# Designing a helical minibinder for a bacterial dehydratase

How can two helices cover a surface that mixes greasy side chains, charged groups and exposed backbone? That is the problem at this site on 3-hydroxyacyl-[acyl-carrier-protein] dehydratase from unclassified Candidatus Bipolaricaulota. Covering nonpolar atoms is generally favorable, but polar groups cut off from water need new partners.

Target sequence: MDIEEIKDAIALRYPYLLVDRVVESDGEKLVALKNVTINEPFFQGHFPEPGPSVMPGTMIVEGMAQVSGLLARKVLGEEGIGYLVGVDGAKFRQKVTPGDQLILKAEKNRVRSSLCKVDVKAFVDEELVAEAEITLAF

The 72-residue starting binder: GEEEDFEVYQRVVAVELRVYQRLARRYVREMERRSGEDPEEVYDELEEAFFEALLRLVAAHGRLYRALRAAR

A model of the two together, with the target as the first chain:
């Protein structure tokens, strides 16, 4: 799934859209990527000079929420907008910096008629950098 | 060192995550309050406001990182 197909699937646009490509999906799992560049708007003040440029943990979580939304659409067959209602078990194990390719691996955990829980793990160079459970409502 | 810098990053992320969740709850409440309006238009407006607020909070918490570094 390329960026044009992703834009058809979710309403988010520049500068909010944090998923560049979906590389695998099968209704239980979805793997996507985000190329993290120095030109991301969230590097303004994160951190202030002379501090380093580090991707905010909340932006990683937002990426996780977007990937979870893409997976939930496939699982539920929904065309609607999912709302983030919960983030649980969030852990940030390594910094993400400009030049990194963030790989977001989402797995369906629990699905009810109006709620979808998704486990998401984020990797850079095959190392786990973050993880969380995302809860979406539809 | 690197471990201490990462510990400061972890403290900043914890604060950021709490505020992020508060913003997300506010966004949901606004969607509910404006349920009589066109949902796509409401979504577009709230999405922009949410992201702008999030960028401001990220910058504010970046200043927290610097303060925590200096205290070490």
């Amino acid at each position: 799934m390329d960026i044009e197909e992703i834009k058809d699937a979710i309403a988010l646009r520049y500068p909010y859209l944090l998923v560049d490509r979906v590389v695998e999906s099968d209704g239980e799992k979805l793997v996507a990527l985000k190329n993290v560049t120095i030109n991301e708007p969230f590097f303004q003040g994160h951190f202030p000079e002379p501090g380093p440029s580090v991707m905010p943990g909340t932006m990683i979580v937002e990426g996780m929420a977007q990937v979870s939304g893409l997976l939930a659409r496939k699982v539920l067959g929904e065309e609607g907008i999912g709302y983030l209602v919960g983030v649980d078990g969030a852990k940030f194990r390594q910094k993400v910096t400009p030049g990194d390719q963030l790989i977001l691996k989402a797995e369906k955990n629990r699905v009810r008629s109006s709620l979808c829980k998704v486990d998401v793990k984020a990797f850079v160079d095959e190392e786990l950098v973050a993880e969380a459970e995302i809860t979406l409502a539809f | 060192g690197e471990e201490e810098d990462f510990e400061v990053y972890q403290r900043v992320v914890a604060v950021e995550l709490r505020v992020y969740q508060r913003l997300a709850r506010r966004y949901v409440r606004e969607m509910e309050r404006r349920s009589g309006e066109d949902p796509e238009e409401v979504y577009d407006e709230l999405e922009e406001a949410f992201f702008e607020a999030l960028l401001r909070l990220v910058a504010a918490h970046g200043r927290l990182y610097r303060a925590l570094r200096a205290a070490r």

All structures and binding outcomes here are computed, not measured. Each variant is compared with the parent sequence, meaning the best design so far, and edits always refer to the binder.

1. What does F6Q/V13Y/R63W do? It is predicted to be about neutral, so the parent sequence stays. In the first helix, Q6 trades packing against target R93, Q94 and K95 for a hydrogen bond to the R93 backbone, while Y13 touches target G57 and F92 as valine did. In the second, W63 finds no lasting partner. Gains and losses elsewhere may offset each other.

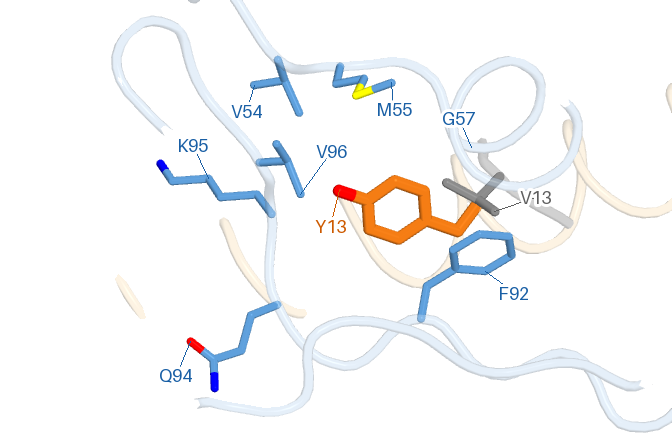
V13Y, with the old side chain gray, the new one orange, and target residues including G57 and F92 blue. The close-ups each come from a single predicted structure, whose polar contacts are dashed; a bond that most other predictions lack is treated as absent in the text.

2. How does G62Y fare in the second helix? It ranks worse and is dropped. The glycine grazes target G45, F47 and P48, and with tyrosine there the binder cannot be placed reliably. A large ring may not fit so close to this loop.

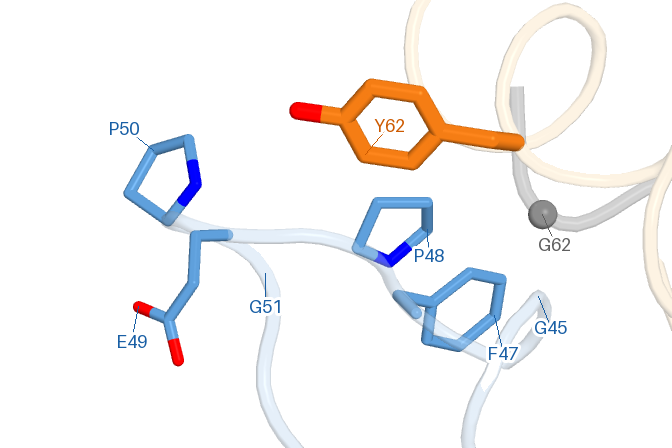
G62Y beside target G45, F47 and P48.

3. What about V58F, one turn away? This edit is predicted to stabilize the complex and is kept. Valine touches target H46 and P56; phenylalanine retains both and also reaches F42, G45 and M59. The ring probably fills a largely nonpolar hollow more completely. Meanwhile, binder L54 loses its packing against target M59, and binder E47 comes near the similarly charged target E62.

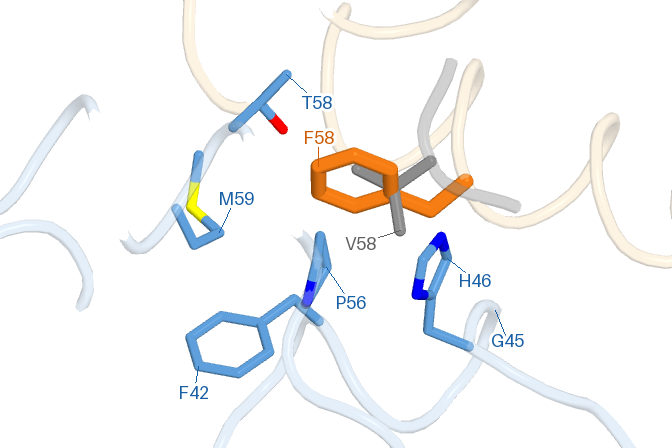
V58F among target F42, H46, P56 and M59.

4. What follows from G1W/F6I/Q10M? The variant is far less likely to bind, by the model, and is discarded. It has no dependable bound position. In the parent sequence, G1 makes no stable contact, F6 lies along target R93, Q94 and K95, and Q10 hydrogen-bonds to the backbone of target F92. Methionine cannot replace that amide, a plausible cost, though the edits are not separated.

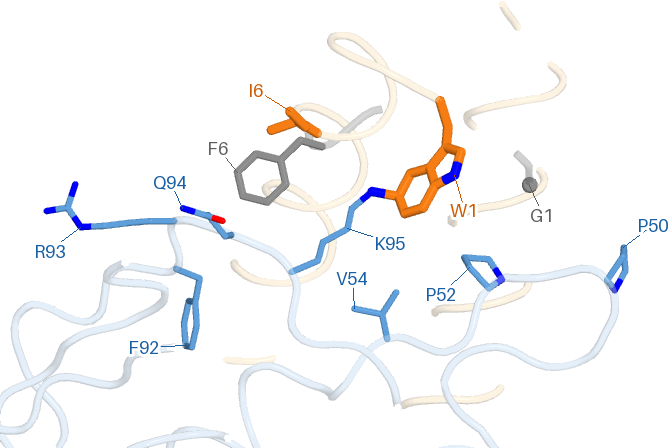
F6I and G1W, with target residues including R93, Q94 and K95.

5. Does V12A/A24I/E48P/H61T change the outlook? It is predicted to be beneficial and becomes the parent sequence. Where alanine only brushes target L84, I24 rests against both L84 and V85, a sensible match for a branched hydrophobic side chain. Binder A12 meets target F47, P48 touches target Y16 less than glutamate did, and T61 remains marginal. No single edit can take the credit.

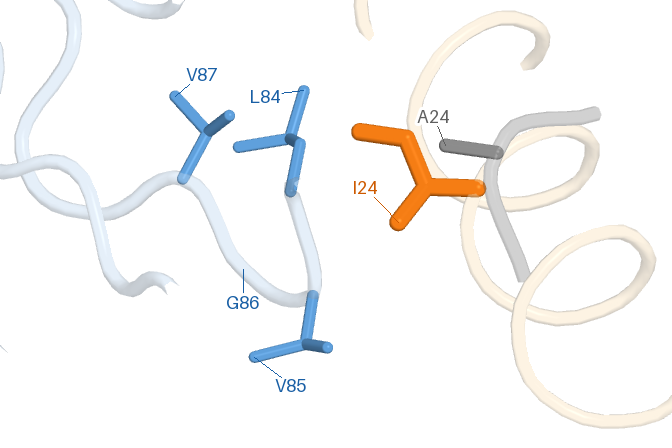
A24I alongside target L84, V85, G86 and V87.

6. Where does Y9I/Y20F/L55K/A59Y land? It ranks far worse, yields no trustworthy complex and is set aside. In the parent sequence, Y9 contacts target F47, V54 and K95, Y20 hydrogen-bonds to target E62, L55 covers target P41 and F42, and A59 skims target G45. Losing a ring or a hydroxyl, putting charge on a nonpolar patch, or crowding the loop could each contribute.

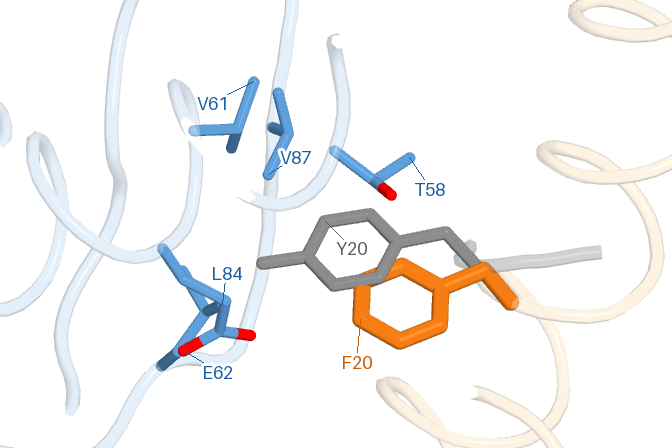
Y20F laid onto the parent's pose, with target T58, V61 and E62.

7. What is the effect of A12M/M31I? The pair is predicted to be helpful and carries forward. Both first-helix positions keep their partners, target F47 for position 12 and target Y83 for position 31, while binder Y9 and F51 lose some contacts. These contacts do not explain the gain.

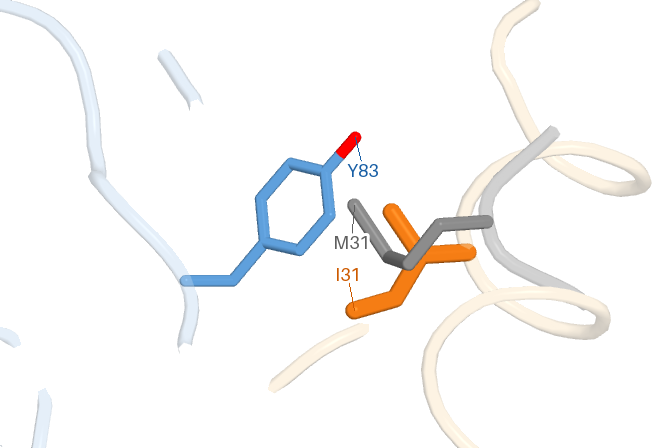
M31I next to target Y83.

8. How does the complex respond to L54G? The edit is predicted to destabilize it, so leucine stays. L54 only lightly touches target M59 and E62, and glycine has no persistent contact. Since glycine is poor at forming helices, the cost may lie in the binder's own structure.

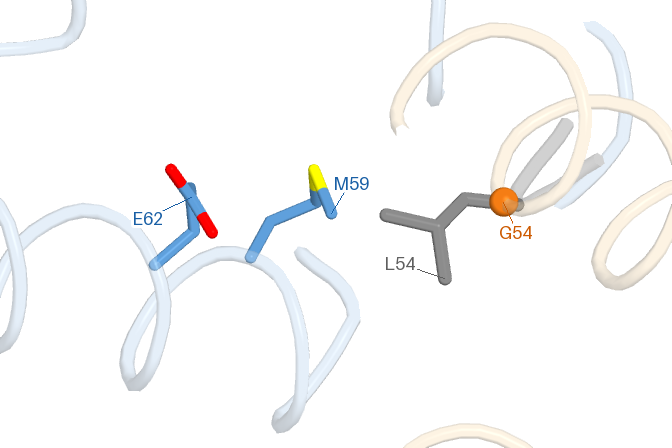
L54G near target M59 and E62.

9. What comes of I31M/D44E/E47Q? The variant ranks better, and all three edits are adopted. The restored M31 still meets target Y83, the longer E44 reaches target A11, and Q47 preserves the contact with target L12. Removing the charge at binder position 47 might ease repulsion from target E62, but that edit is not tested alone.

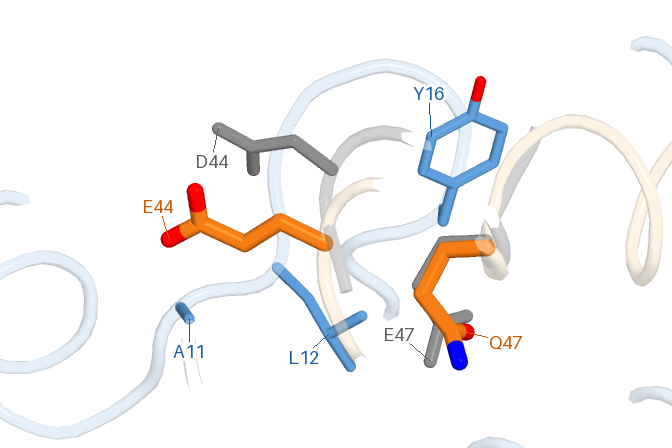
E47Q and D44E with target A11, L12 and Y16.

10. Does A67R matter? It is predicted to be harmless but no real improvement, leaving the parent sequence unchanged. Neither side chain engages the target from this spot late in the second helix, so the added charge probably sits in water.

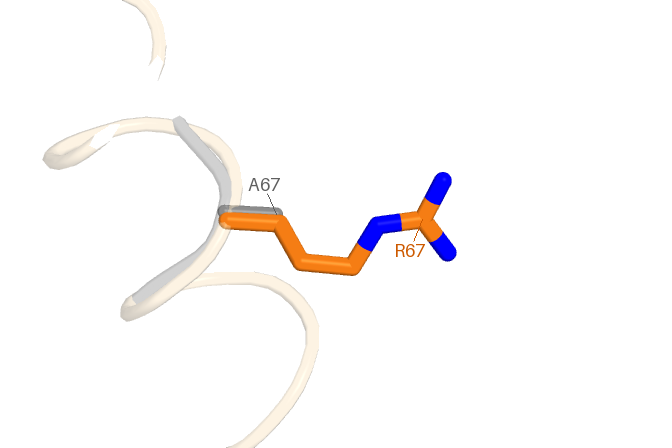
A67R, with no target residue near enough to draw.

11. What happens with P39M/Y43L? The pair is predicted to be deleterious and is not kept. Binder Y43 spans target L12, I81 and Y83, whereas leucine reaches only I81. M39 also gives up proline's faint contact with target I81. Losing the broad aromatic surface is a likely cause, although replacing the proline may matter too.

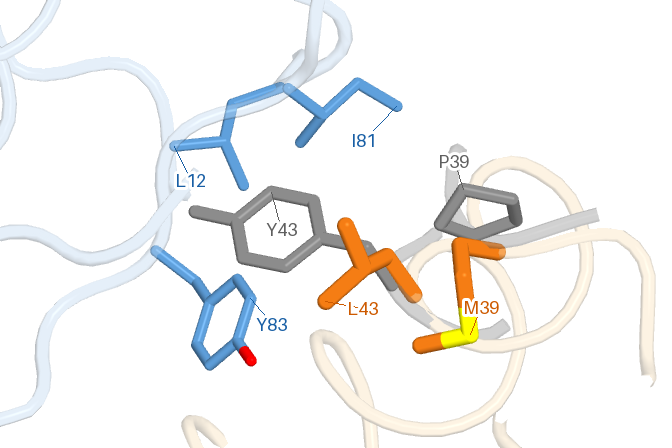
Y43L and P39M beside target L12, I81 and Y83.

12. What does M12A do by itself? It ranks worse, so methionine remains. Both side chains touch target F47, and the partners alone do not explain the difference. Methionine's longer, flexible chain may cover the ring better, which suggests it contributed in variant 7.

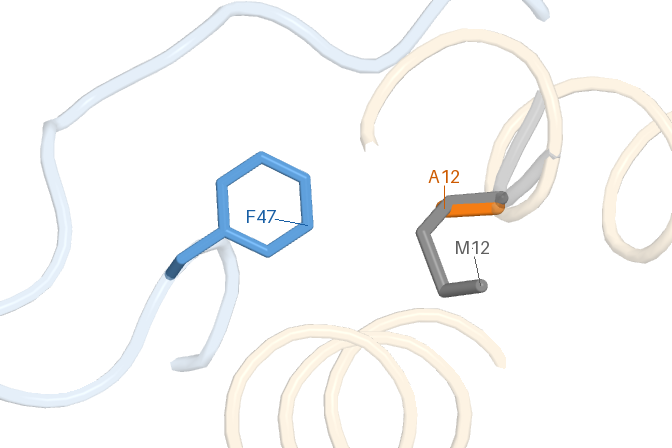
M12A beside target F47.

13. And the combination M12A/A70R/A71R? It is predicted to be harmful and is also left behind. This time A12 has no sustained contact with target F47, and positions 70 and 71 stay clear of the target before and after. M12A could account for the result, and the arginines do not rescue it.

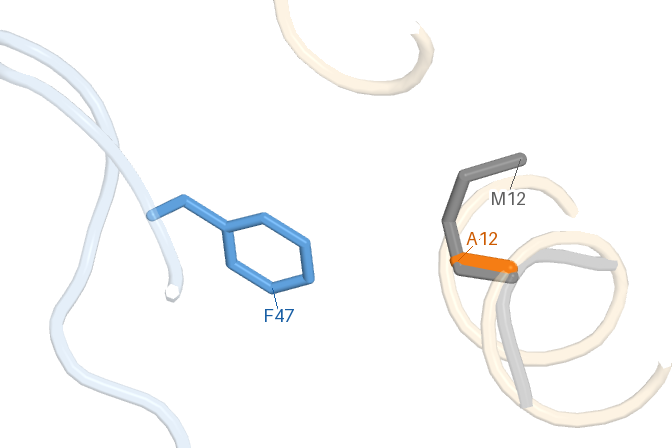
The M12A edit of this variant, with target F47.

14. How does Q10R/F51L/F58R compare? It is predicted to destabilize the complex greatly and is rejected. R10 loses the hydrogen bond to the target F92 backbone. L51 keeps target Y16 but exchanges M59 for L12 and E62. R58 hydrogen-bonds to the backbone of target P41 and Q44, yet leaves H46, P56 and M59. The new bonds apparently cannot repay the combined losses.

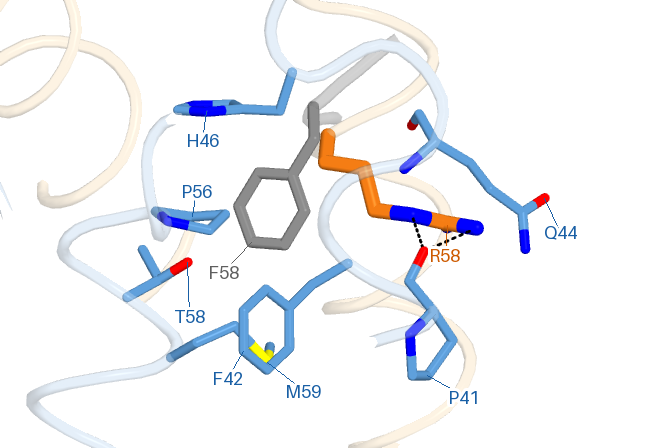
F58R among target P41, F42, Q44, H46, P56 and M59.

15. What does the charge reversal E16R bring? The variant ranks far worse, and glutamate is retained. In the parent sequence, E16 hydrogen-bonds from the first helix to target H46; with arginine, no convincing bound arrangement emerges. Arginine is longer and cannot stand in as a hydrogen-bond acceptor, so both size and chemistry may be at fault.

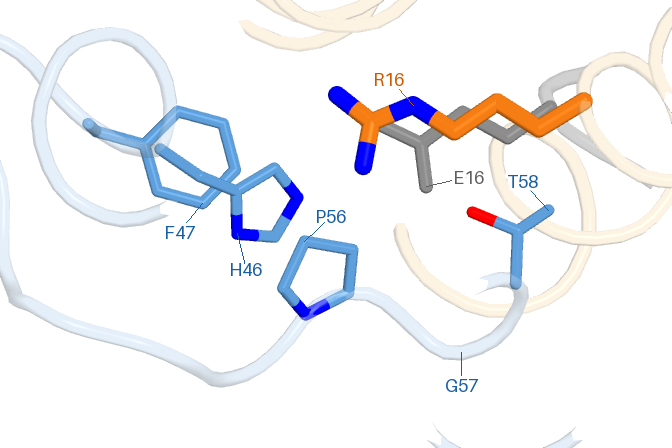
E16R near target H46, P56 and G57.

16. What difference does V8L make? The variant is more likely to bind, by the model, and the edit is kept. Neither residue has a steady partner on the target, so the contacts offer no explanation. Leucine favors helices more than valine does and may steady the first helix.

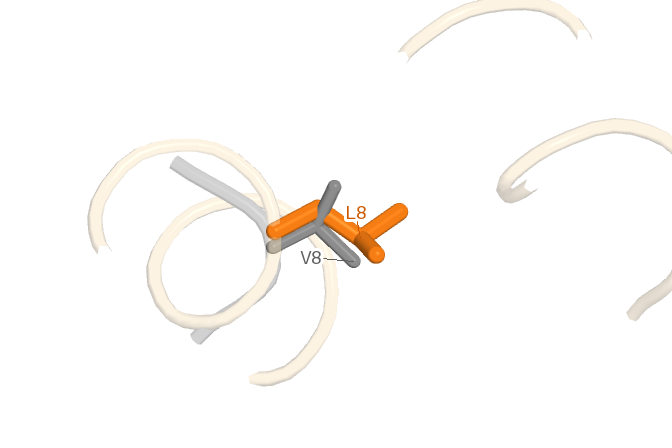
V8L, with no target residue close enough to show.

The best design is variant 16, which carries V8L/V12M/A24I/D44E/E47Q/E48P/V58F/H61T. It ranks far better than the start, and its interface is predicted with confidence.

Final sequence: GEEEDFELYQRMVAVELRVYQRLIRRYVREMERRSGEDPEEVYEELQPAFFEALLRLFAATGRLYRALRAAR

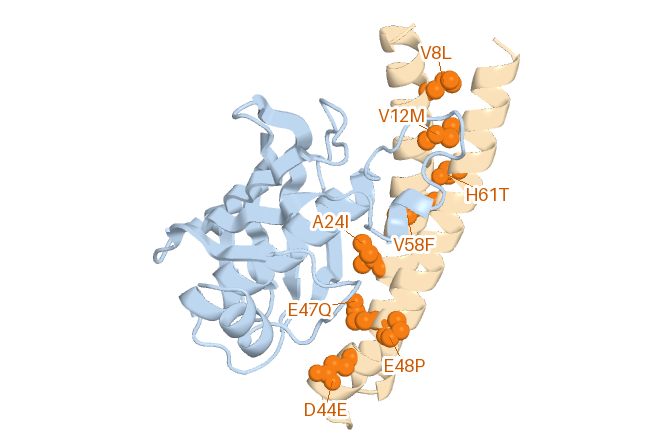
The final complex, with the target pale blue, the binder pale orange, and side chains that differ from the start as orange spheres.

For this target, the predictions favor broad nonpolar coverage from both helices. The clearest evidence is for phenylalanine at binder position 58, against target F42, H46, P56 and M59, and methionine at 12, against target F47. Binder aromatics F6, Y9, Y20, Y43 and F51 extend that surface, along with I24 on the target's L84 and V85 and L55 on its P41 and F42, though these were only edited in combination.

The modelled interface also uses well-placed polar groups: binder E16 pairs with target H46, Y20 with target E62, and the amides of Q10 and Q21 with the backbone of target F92 and V87. Leucine is favored at binder positions 8 and 54 despite little or no target contact.

The predictions argue against arginine at binder position 16, tyrosine at 62, glycine at 54 and alanine at 12. With less certainty about the individual edits, they also discourage replacing Q10, shrinking Y43, or putting positive charge at 55 or 58.